# Side-chain recognition between a minibinder and a DUF2203 protein

The target is a bacterial DUF2203 family protein.

Target sequence: MAEYKTKRIFTYEEALEALPQVQKITTEAIQEISVLAAQIFALRDEDQKKRYEKQQAVIVNNWVQTLEQMGCEVKGLWLVDFDNGEGYYCWQYPESNLEYFHGYTEGFAGRSKLF

Starting binder sequence: MSYFELFLKYQNDEEKQKELYEIFKEIRKELKKKGDFGKEAKDLLQTFYHVKLNLEFIAYKKKR

Folding the sequences together gives this model.
Amino acid sequence: MAEYKTKRIFTYEEALEALPQVQKITTEAIQEISVLAAQIFALRDEDQKKRYEKQQAVIVNNWVQTLEQMGCEVKGLWLVDFDNGEGYYCWQYPESNLEYFHGYTEGFAGRSKLF
Amino acid sequence: MSYFELFLKYQNDEEKQKELYEIFKEIRKELKKKGDFGKEAKDLLQTFYHVKLNLEFIAYKKKR
Repeated sequence: MAEYKTKRIFTYEEALEALPQVQKITTEAIQEISVLAAQIFALRDEDQKKRYEKQQAVIVNNWVQTLEQMGCEVKGLWLVDFDNGEGYYCWQYPESNLEYFHGYTEGFAGRSKLF
Repeated sequence: MSYFELFLKYQNDEEKQKELYEIFKEIRKELKKKGDFGKEAKDLLQTFYHVKLNLEFIAYKKKR
């Protein structure tokens, strides 16, 4: 199967335009995983538990694949990086805006506010 | 701070995530033993799986 990862360089405005969709698909993935977590907690059957845990992993994989098809990068749950050619504009659930940047080697922990 | 907010605070810190996983796993066992389904219990239950999945994702990325 062909890999659907898209290499993309974002301007700040392009990342802002993408952000609402990123927020939506991330919120949906989080909600689906949380519903399954509640179902697993109520289970006594280990085979059913493993089936639901596999479904959670599929949700994560689909979330990653969708973001990569948009040209974003994912380095952990639930944060999304937009490569701008010099580093990353970065967003973490549930931030409402795109306010942070970090260099290619600094990682999320080293991020600074843009403004 | 909720359990989920604590997970998010340390989401990019693998060693802290491993510590949270073990702590939350033990609390989850206690909640299941008691049959506790309150708001705090629901927060922990979802958070436990988010930590677990984040650690699995980090491990997967390292093995690429």

All structures and binding outcomes here are computational predictions, not experimental measurements.

## 1. N to D at position 12

Binder N12, in a loop, rests against target F108. The D12 mutant is predicted to be better able to bind the target, and becomes the parent sequence. Aspartate keeps that contact and adds a hydrogen bond to the backbone of target A109. Carboxylates are good acceptors for backbone NH groups, which may explain the gain.

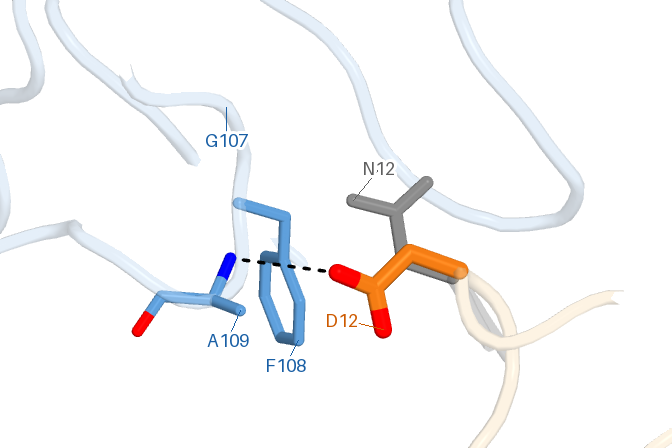
N to D at position 12, with the old side chain gray, the new one orange, and target G107, F108 and A109 blue. Only one of the repeated predictions is pictured each time, with dashes for its possible hydrogen bonds; the description keeps to bonds found in a majority of the models.

## 2. N to W at position 54

N54, in binder helix 3, touches target L77 and hydrogen-bonds to its backbone. With tryptophan, the binder is a weaker predicted hit than the parent sequence, which is retained. W54 still touches L77 but loses the hydrogen bond. Although binder Q11 and D12 gain contacts, F4, F7 and F57 each lose some packing, suggesting that the bulky ring also disturbs its neighbors.

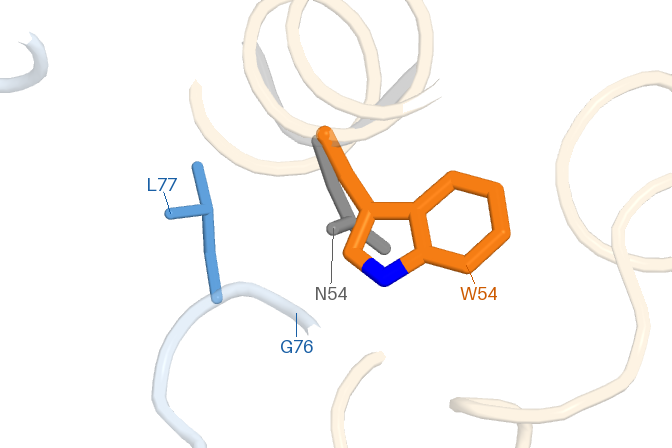
N to W at position 54, beside target G76 and L77.

## 3. K to L at position 61

K61, late in helix 3, lies near the like charge of target K5. Computed affinity following the mutation turns out about the same, and the parent sequence stays. Leucine removes the charge pairing and meets target K75, but neither change seems to matter much.

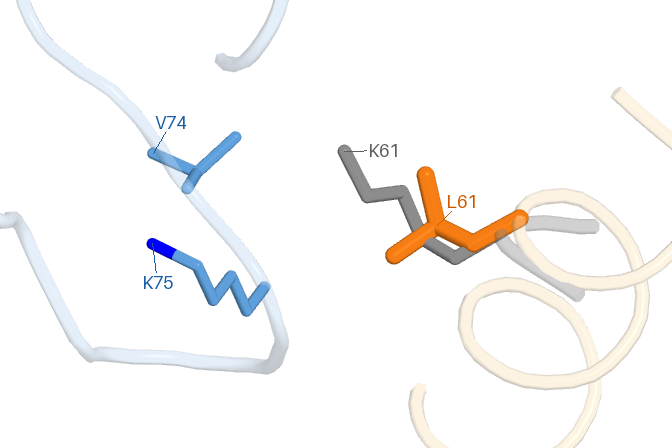
K to L at position 61, near target V74 and K75.

## 4. R to N at position 28

R28, in helix 2, leans on target F41 near the positive charge of target K49. After the mutation, the binder is expected to bind as before, so arginine stays. Asparagine makes no lasting target contact. Lost packing may offset relieved repulsion, or both may be minor.

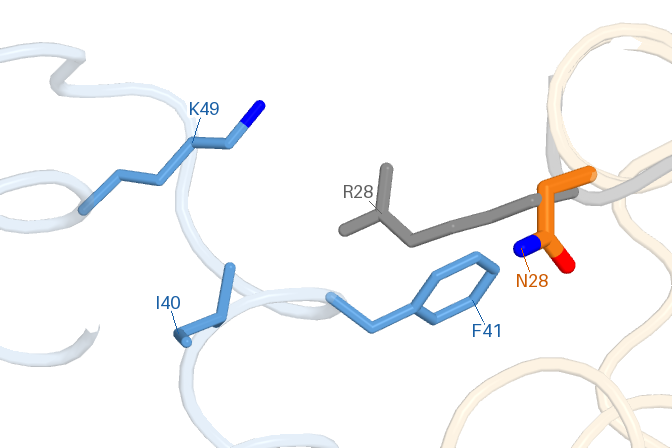
R to N at position 28, with target I40, F41 and K49.

## 5. R to Q at position 28

Glutamine replaces the same arginine beside target F41 and K49. According to the structural model, this leaves binding essentially unaffected, and it is not adopted. Q28 reaches F41 without carrying a charge, so repulsion from K49 was probably never a serious cost.

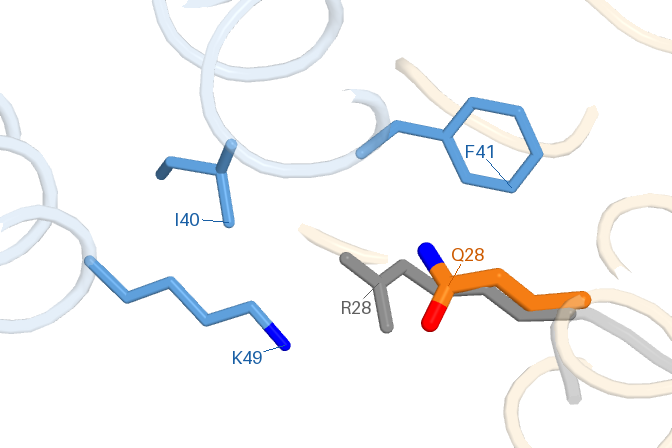
R to Q at position 28, with target I40, F41 and K49.

## 6. Q to I at position 46, Y to E at 49, H to L at 50

In helix 3, Q46 hydrogen-bonds to target S34. Y49 lies against target A37, I40, E53 and Q56, bonding to E53. H50 contacts target I30, I33 and W78, with hydrogen bonds to S34 and W78. The binder is altered at all three positions. Its predicted grip is thereby greatly loosened, and the mutant is discarded.

These hydrogen bonds vanish: I46 merely touches S34, E49 keeps packing only with A37, and L50 only with W78. E49 also brings negative charge near target E53. A new salt bridge from binder K52 to E53 apparently cannot compensate, though no single mutation can be blamed.

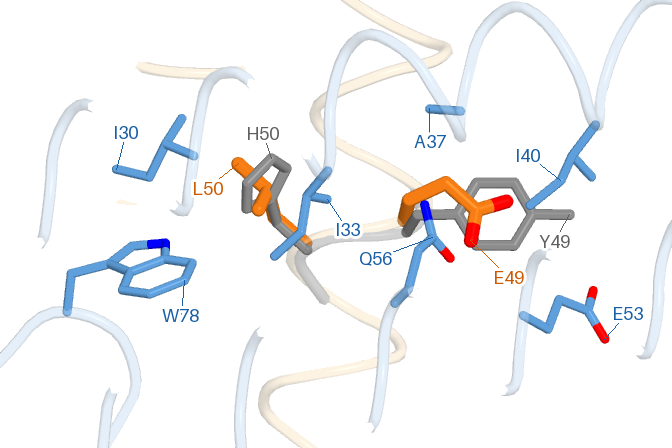
Y to E at position 49 and H to L at 50, among target I30, I33, A37, I40, E53, Q56 and W78.

## 7. Q to E at position 46

Binder Q46 both touches and hydrogen-bonds to target S34. The glutamate mutant is predicted to be about as able to bind the target, and is not kept. E46 preserves the packing without the hydrogen bond, which therefore looks dispensable.

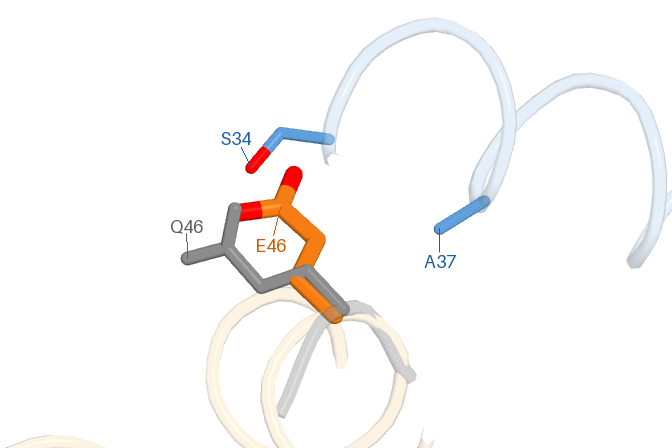
Q to E at position 46, beside target S34 and A37.

## 8. D to E at position 12

Binder D12 contacts target F108 and the backbone of A109. With glutamate, the binder is a comparable predicted hit to the parent sequence, which keeps aspartate. E12 touches both target residues and hydrogen-bonds to their backbones. The extra contacts bring no evident benefit, suggesting that either carboxylate satisfies this loop.

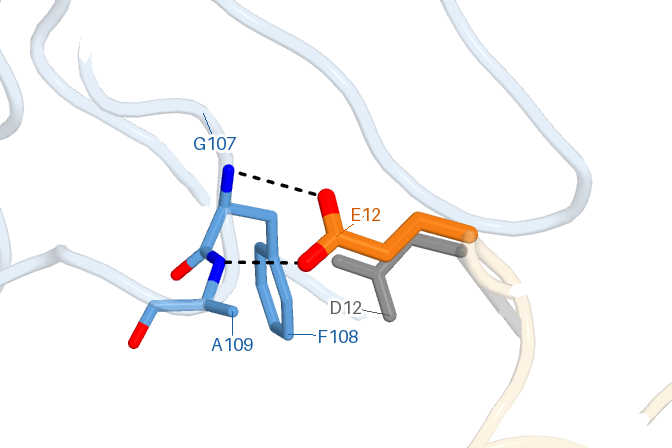
D to E at position 12, beside target G107, F108 and A109.

## 9. H to F at position 50

Binder H50 sits among target I30, I33 and W78, hydrogen-bonding to S34 and W78. Predicted affinity following the mutation turns out higher, and F50 enters the parent sequence. Phenylalanine keeps the packing without the hydrogen bonds, while binder F4 shifts from target I30 to W78. This largely hydrophobic site probably prefers a nonpolar ring, which is cheaper to remove from water than histidine.

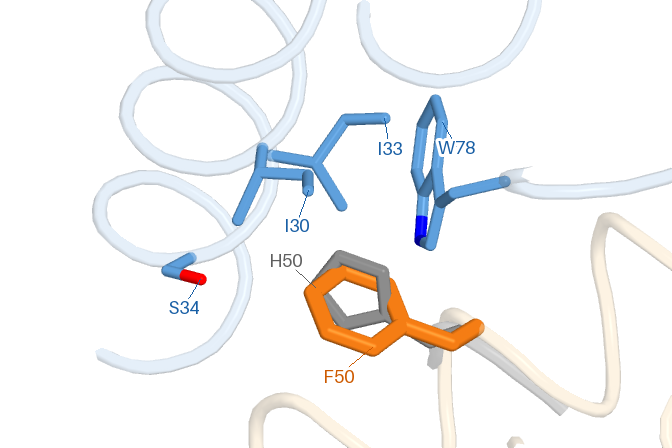
H to F at position 50, among target I30, I33, S34 and W78.

## 10. F to Y at position 37

F37, in a binder loop, lies against target F41. After the mutation, the binder is expected to bind much as before, and phenylalanine stays. Tyrosine makes the same contact, its hydroxyl apparently finding no target partner. Elsewhere, binder F57 gains target L77, while binder K61 loses a hydrogen bond to the target V74 backbone.

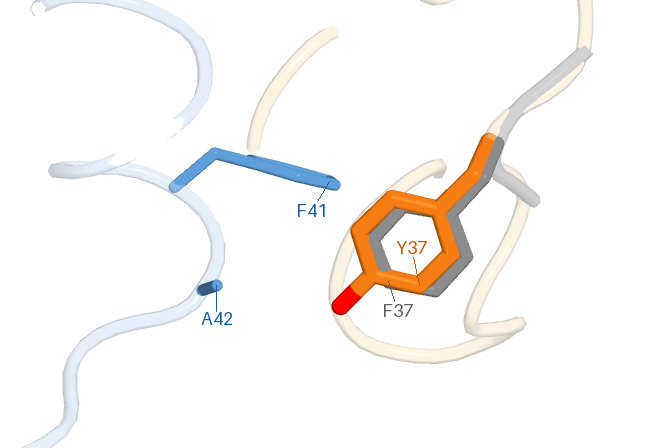
F to Y at position 37, near target F41 and A42.

## 11. Q to V at position 11, Y to W at 49, L to P at 53

Binder loop residue Q11 touches target L79, Y49 spans target A37, I40, E53 and Q56, and L53 meets target I33, Q56 and V60. According to the structural model, these mutations sharply decrease binding, and they are dropped. No reliable bound arrangement emerges, so new contacts cannot be assigned. Proline, lacking a backbone NH, may disrupt helix 3, but its effect is not isolated.

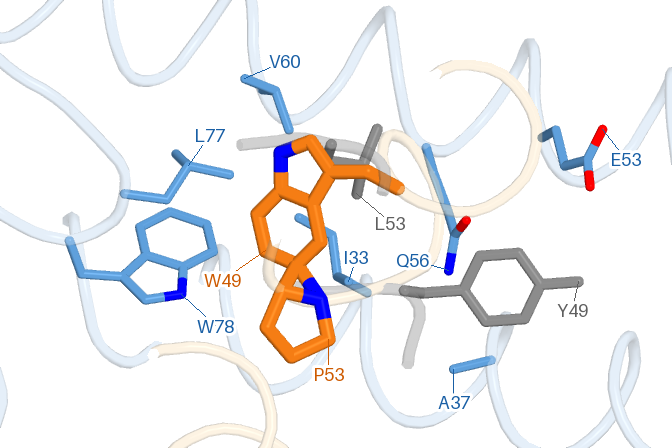
Y to W at position 49 and L to P at 53, with target I33, A37, E53, Q56, V60, L77 and W78.

## 12. Q to I at position 11, Y to L at 49, F to V at 50

Binder Q11 contacts target L79, while the rings of Y49 and F50 cover target residues including I33, A37, I40 and W78. The binder receives aliphatic side chains at all three positions. Its modelled grip is thereby much loosened, and the parent sequence stands. The mutant cannot be placed on the target with confidence. Smaller side chains plausibly underfill the aromatic sites, although I11 may also contribute.

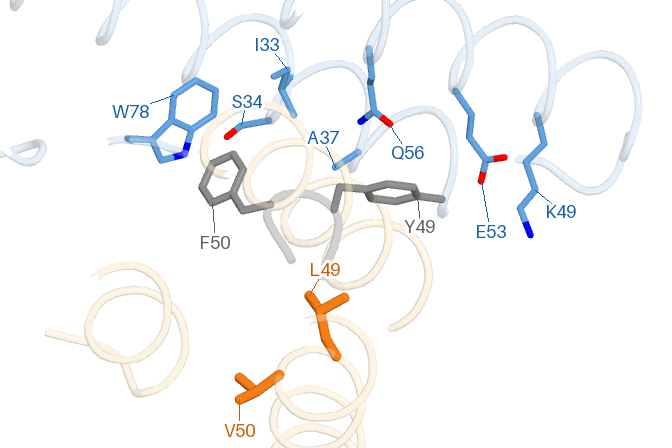
Y to L at position 49 and F to V at 50, overlaid on the parent sequence's pose near target I33, A37, E53, Q56 and W78.

## 13. R to Y at position 28

Binder R28 rests on target F41. The tyrosine mutant is predicted to be about as able to bind, and is set aside. Y28 also meets F41. Together with the asparagine and glutamine results, this suggests a tolerant position.

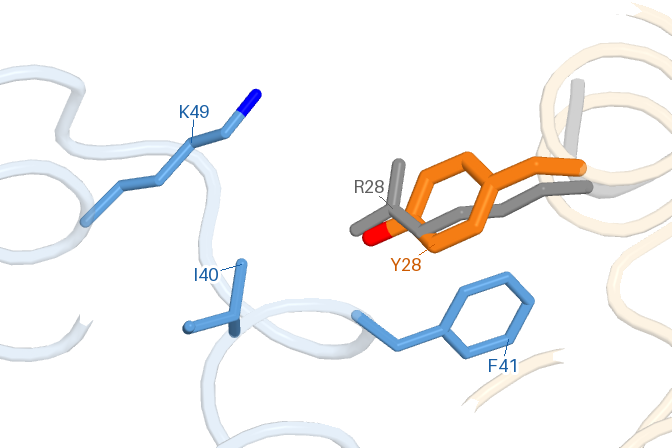
R to Y at position 28, with target I40, F41 and K49.

## 14. K to F at position 9

K9, in helix 1, has no persistent target contact. With phenylalanine, the binder is a comparable predicted hit, and the parent sequence is unchanged. Binder F57 picks up target L77, but F9 itself finds no partner, probably because it lies outside the interface.

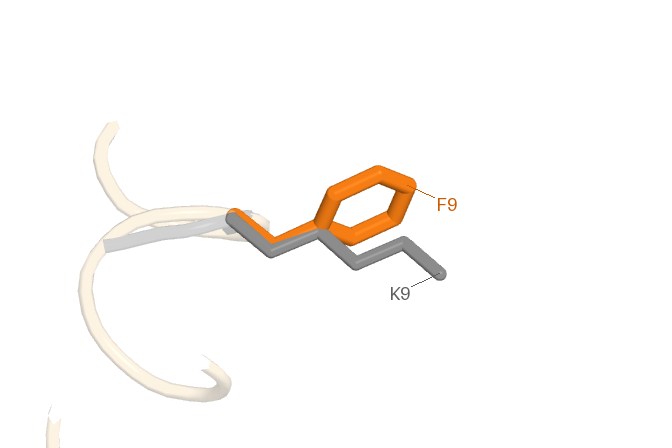
K to F at position 9, with no target residue close enough to draw.

## 15. K to M at position 42

K42, in helix 3, does not stably engage the target. Computed affinity following the mutation turns out essentially unchanged, so lysine stays. Methionine makes no lasting contact either, and its hydrophobic surface presumably goes unused.

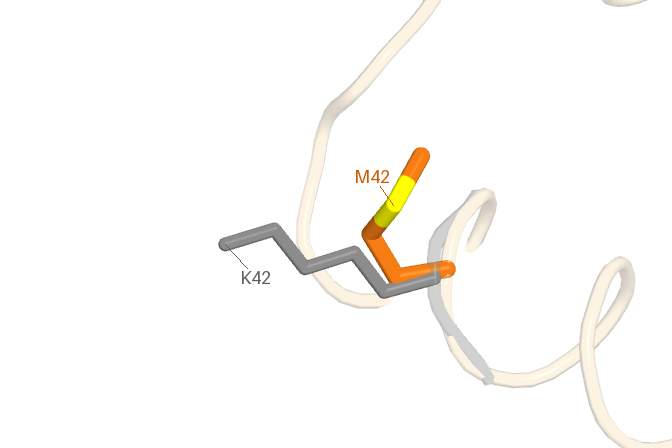
K to M at position 42, with no target residue near enough to show.

## 16. Q to Y at position 11, L to A at 31, F to M at 57

Binder Q11 touches target L79, L31 in helix 2 grazes target F41, and F57 in helix 3 covers target V64, V74, K75 and G76. After these mutations, the binder is expected to bind far more loosely, and none is kept.

Y11 reaches target G76, L77, L79 and F108, A31 still grazes F41, and M57 trades target K75 for W63 and L77. Binder D12 loses its hydrogen bond to target A109. The contacts do not readily explain so large a decline; a flexible chain replacing a rigid ring, or poorer packing within the binder, might contribute.

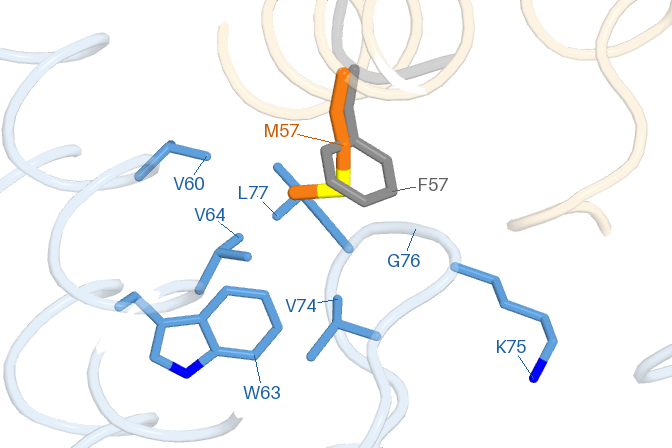
F to M at position 57, among target V60, W63, V64, V74, K75, G76 and L77.

## 17. Q to S at position 11, R to Y at 28, L to V at 45

Binder Q11 contacts target L79, while R28 and helix 3 residue L45 both meet target F41. According to the structural model, the combination increases binding, and it becomes the parent sequence.

S11 keeps L79 and hydrogen-bonds to the target L77 backbone. Y28 and V45 both touch F41, with V45 also reaching target A37. Binder D12 gains target K75 and moves its hydrogen bond from the backbone of A109 to that of F108. Since Y28 alone made little difference, S11, V45 or their interplay with it probably accounts for the gain.

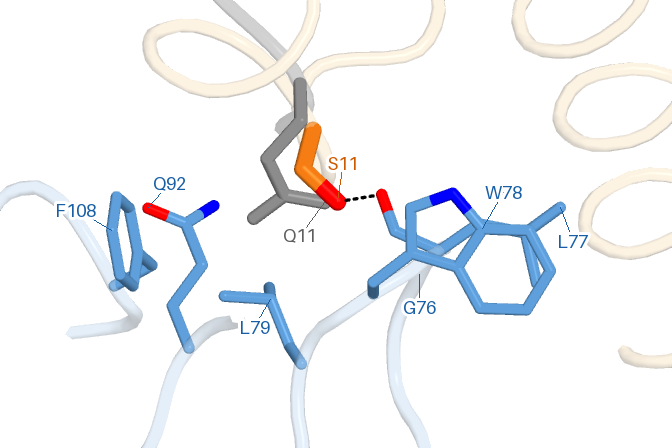
Q to S at position 11, near target G76, L77, W78, L79, Q92 and F108.

## 18. L to A at position 31, V to L at 45, N to A at 54

Binder L31 now rests on target F41, V45 touches target A37 and F41, and N54 hydrogen-bonds to the target L77 backbone. The binder is altered at these positions together. Its predicted grip is thereby greatly loosened, and the parent sequence stays.

A31 loses F41, L45 loses A37, and A54 touches L77 without bonding to it. Binder S11 gains a hydrogen bond to target Q92, but binder F7, D12 and K32 lose contacts. The causes cannot be separated, though both mutants lacking N54 fare worse, as do both carrying A31.

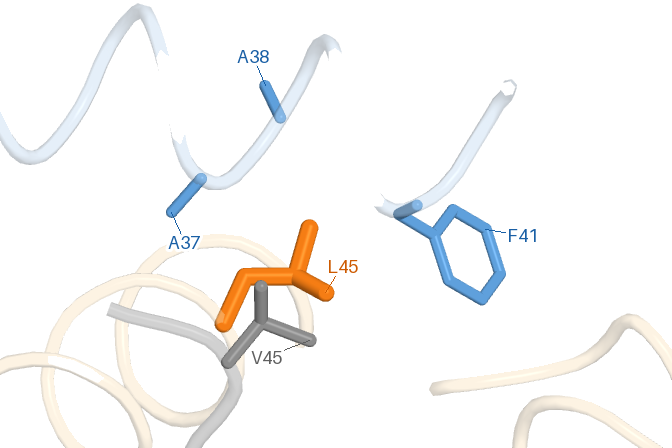
V to L at position 45, beside target A37, A38 and F41.

## The final design and what the target favors

The best design is mutant 17, predicted to bind far better than the start, with a confidently modelled interface. It carries Q to S at position 11, N to D at 12, R to Y at 28, L to V at 45 and H to F at 50.

Final binder sequence: MSYFELFLKYSDDEEKQKELYEIFKEIYKELKKKGDFGKEAKDLVQTFYFVKLNLEFIAYKKKR

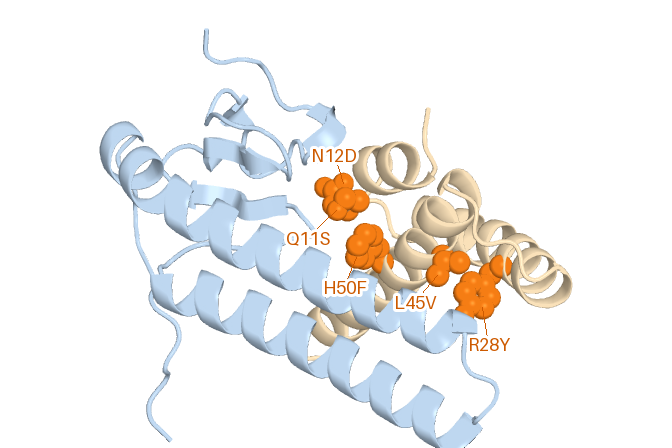
The final complex, with the target pale blue, the binder pale orange, and side chains that differ from the start as orange spheres.

The predictions favor a largely hydrophobic face on binder helix 3. The clearest preference is phenylalanine at position 50, against target I30, I33 and W78. Binder Y49, L53 and F57 extend this face, although they were only changed in combinations. The best design also surrounds target F41 with binder residues including L31, F37 and V45.

The favored polar groups meet the target's backbone: an acidic residue at binder position 12 for the F108–A109 loop, and asparagine at 54, perhaps with serine at 11, for L77. Binder positions 9, 28, 37, 42, 46 and 61 tolerate the single mutations tried, without predicted benefit.

The predictions argue against tryptophan at 54 and, less separably, against losing the rings at 49, 50 and 57, shrinking L31, placing negative charge beside target E53, or putting proline in helix 3.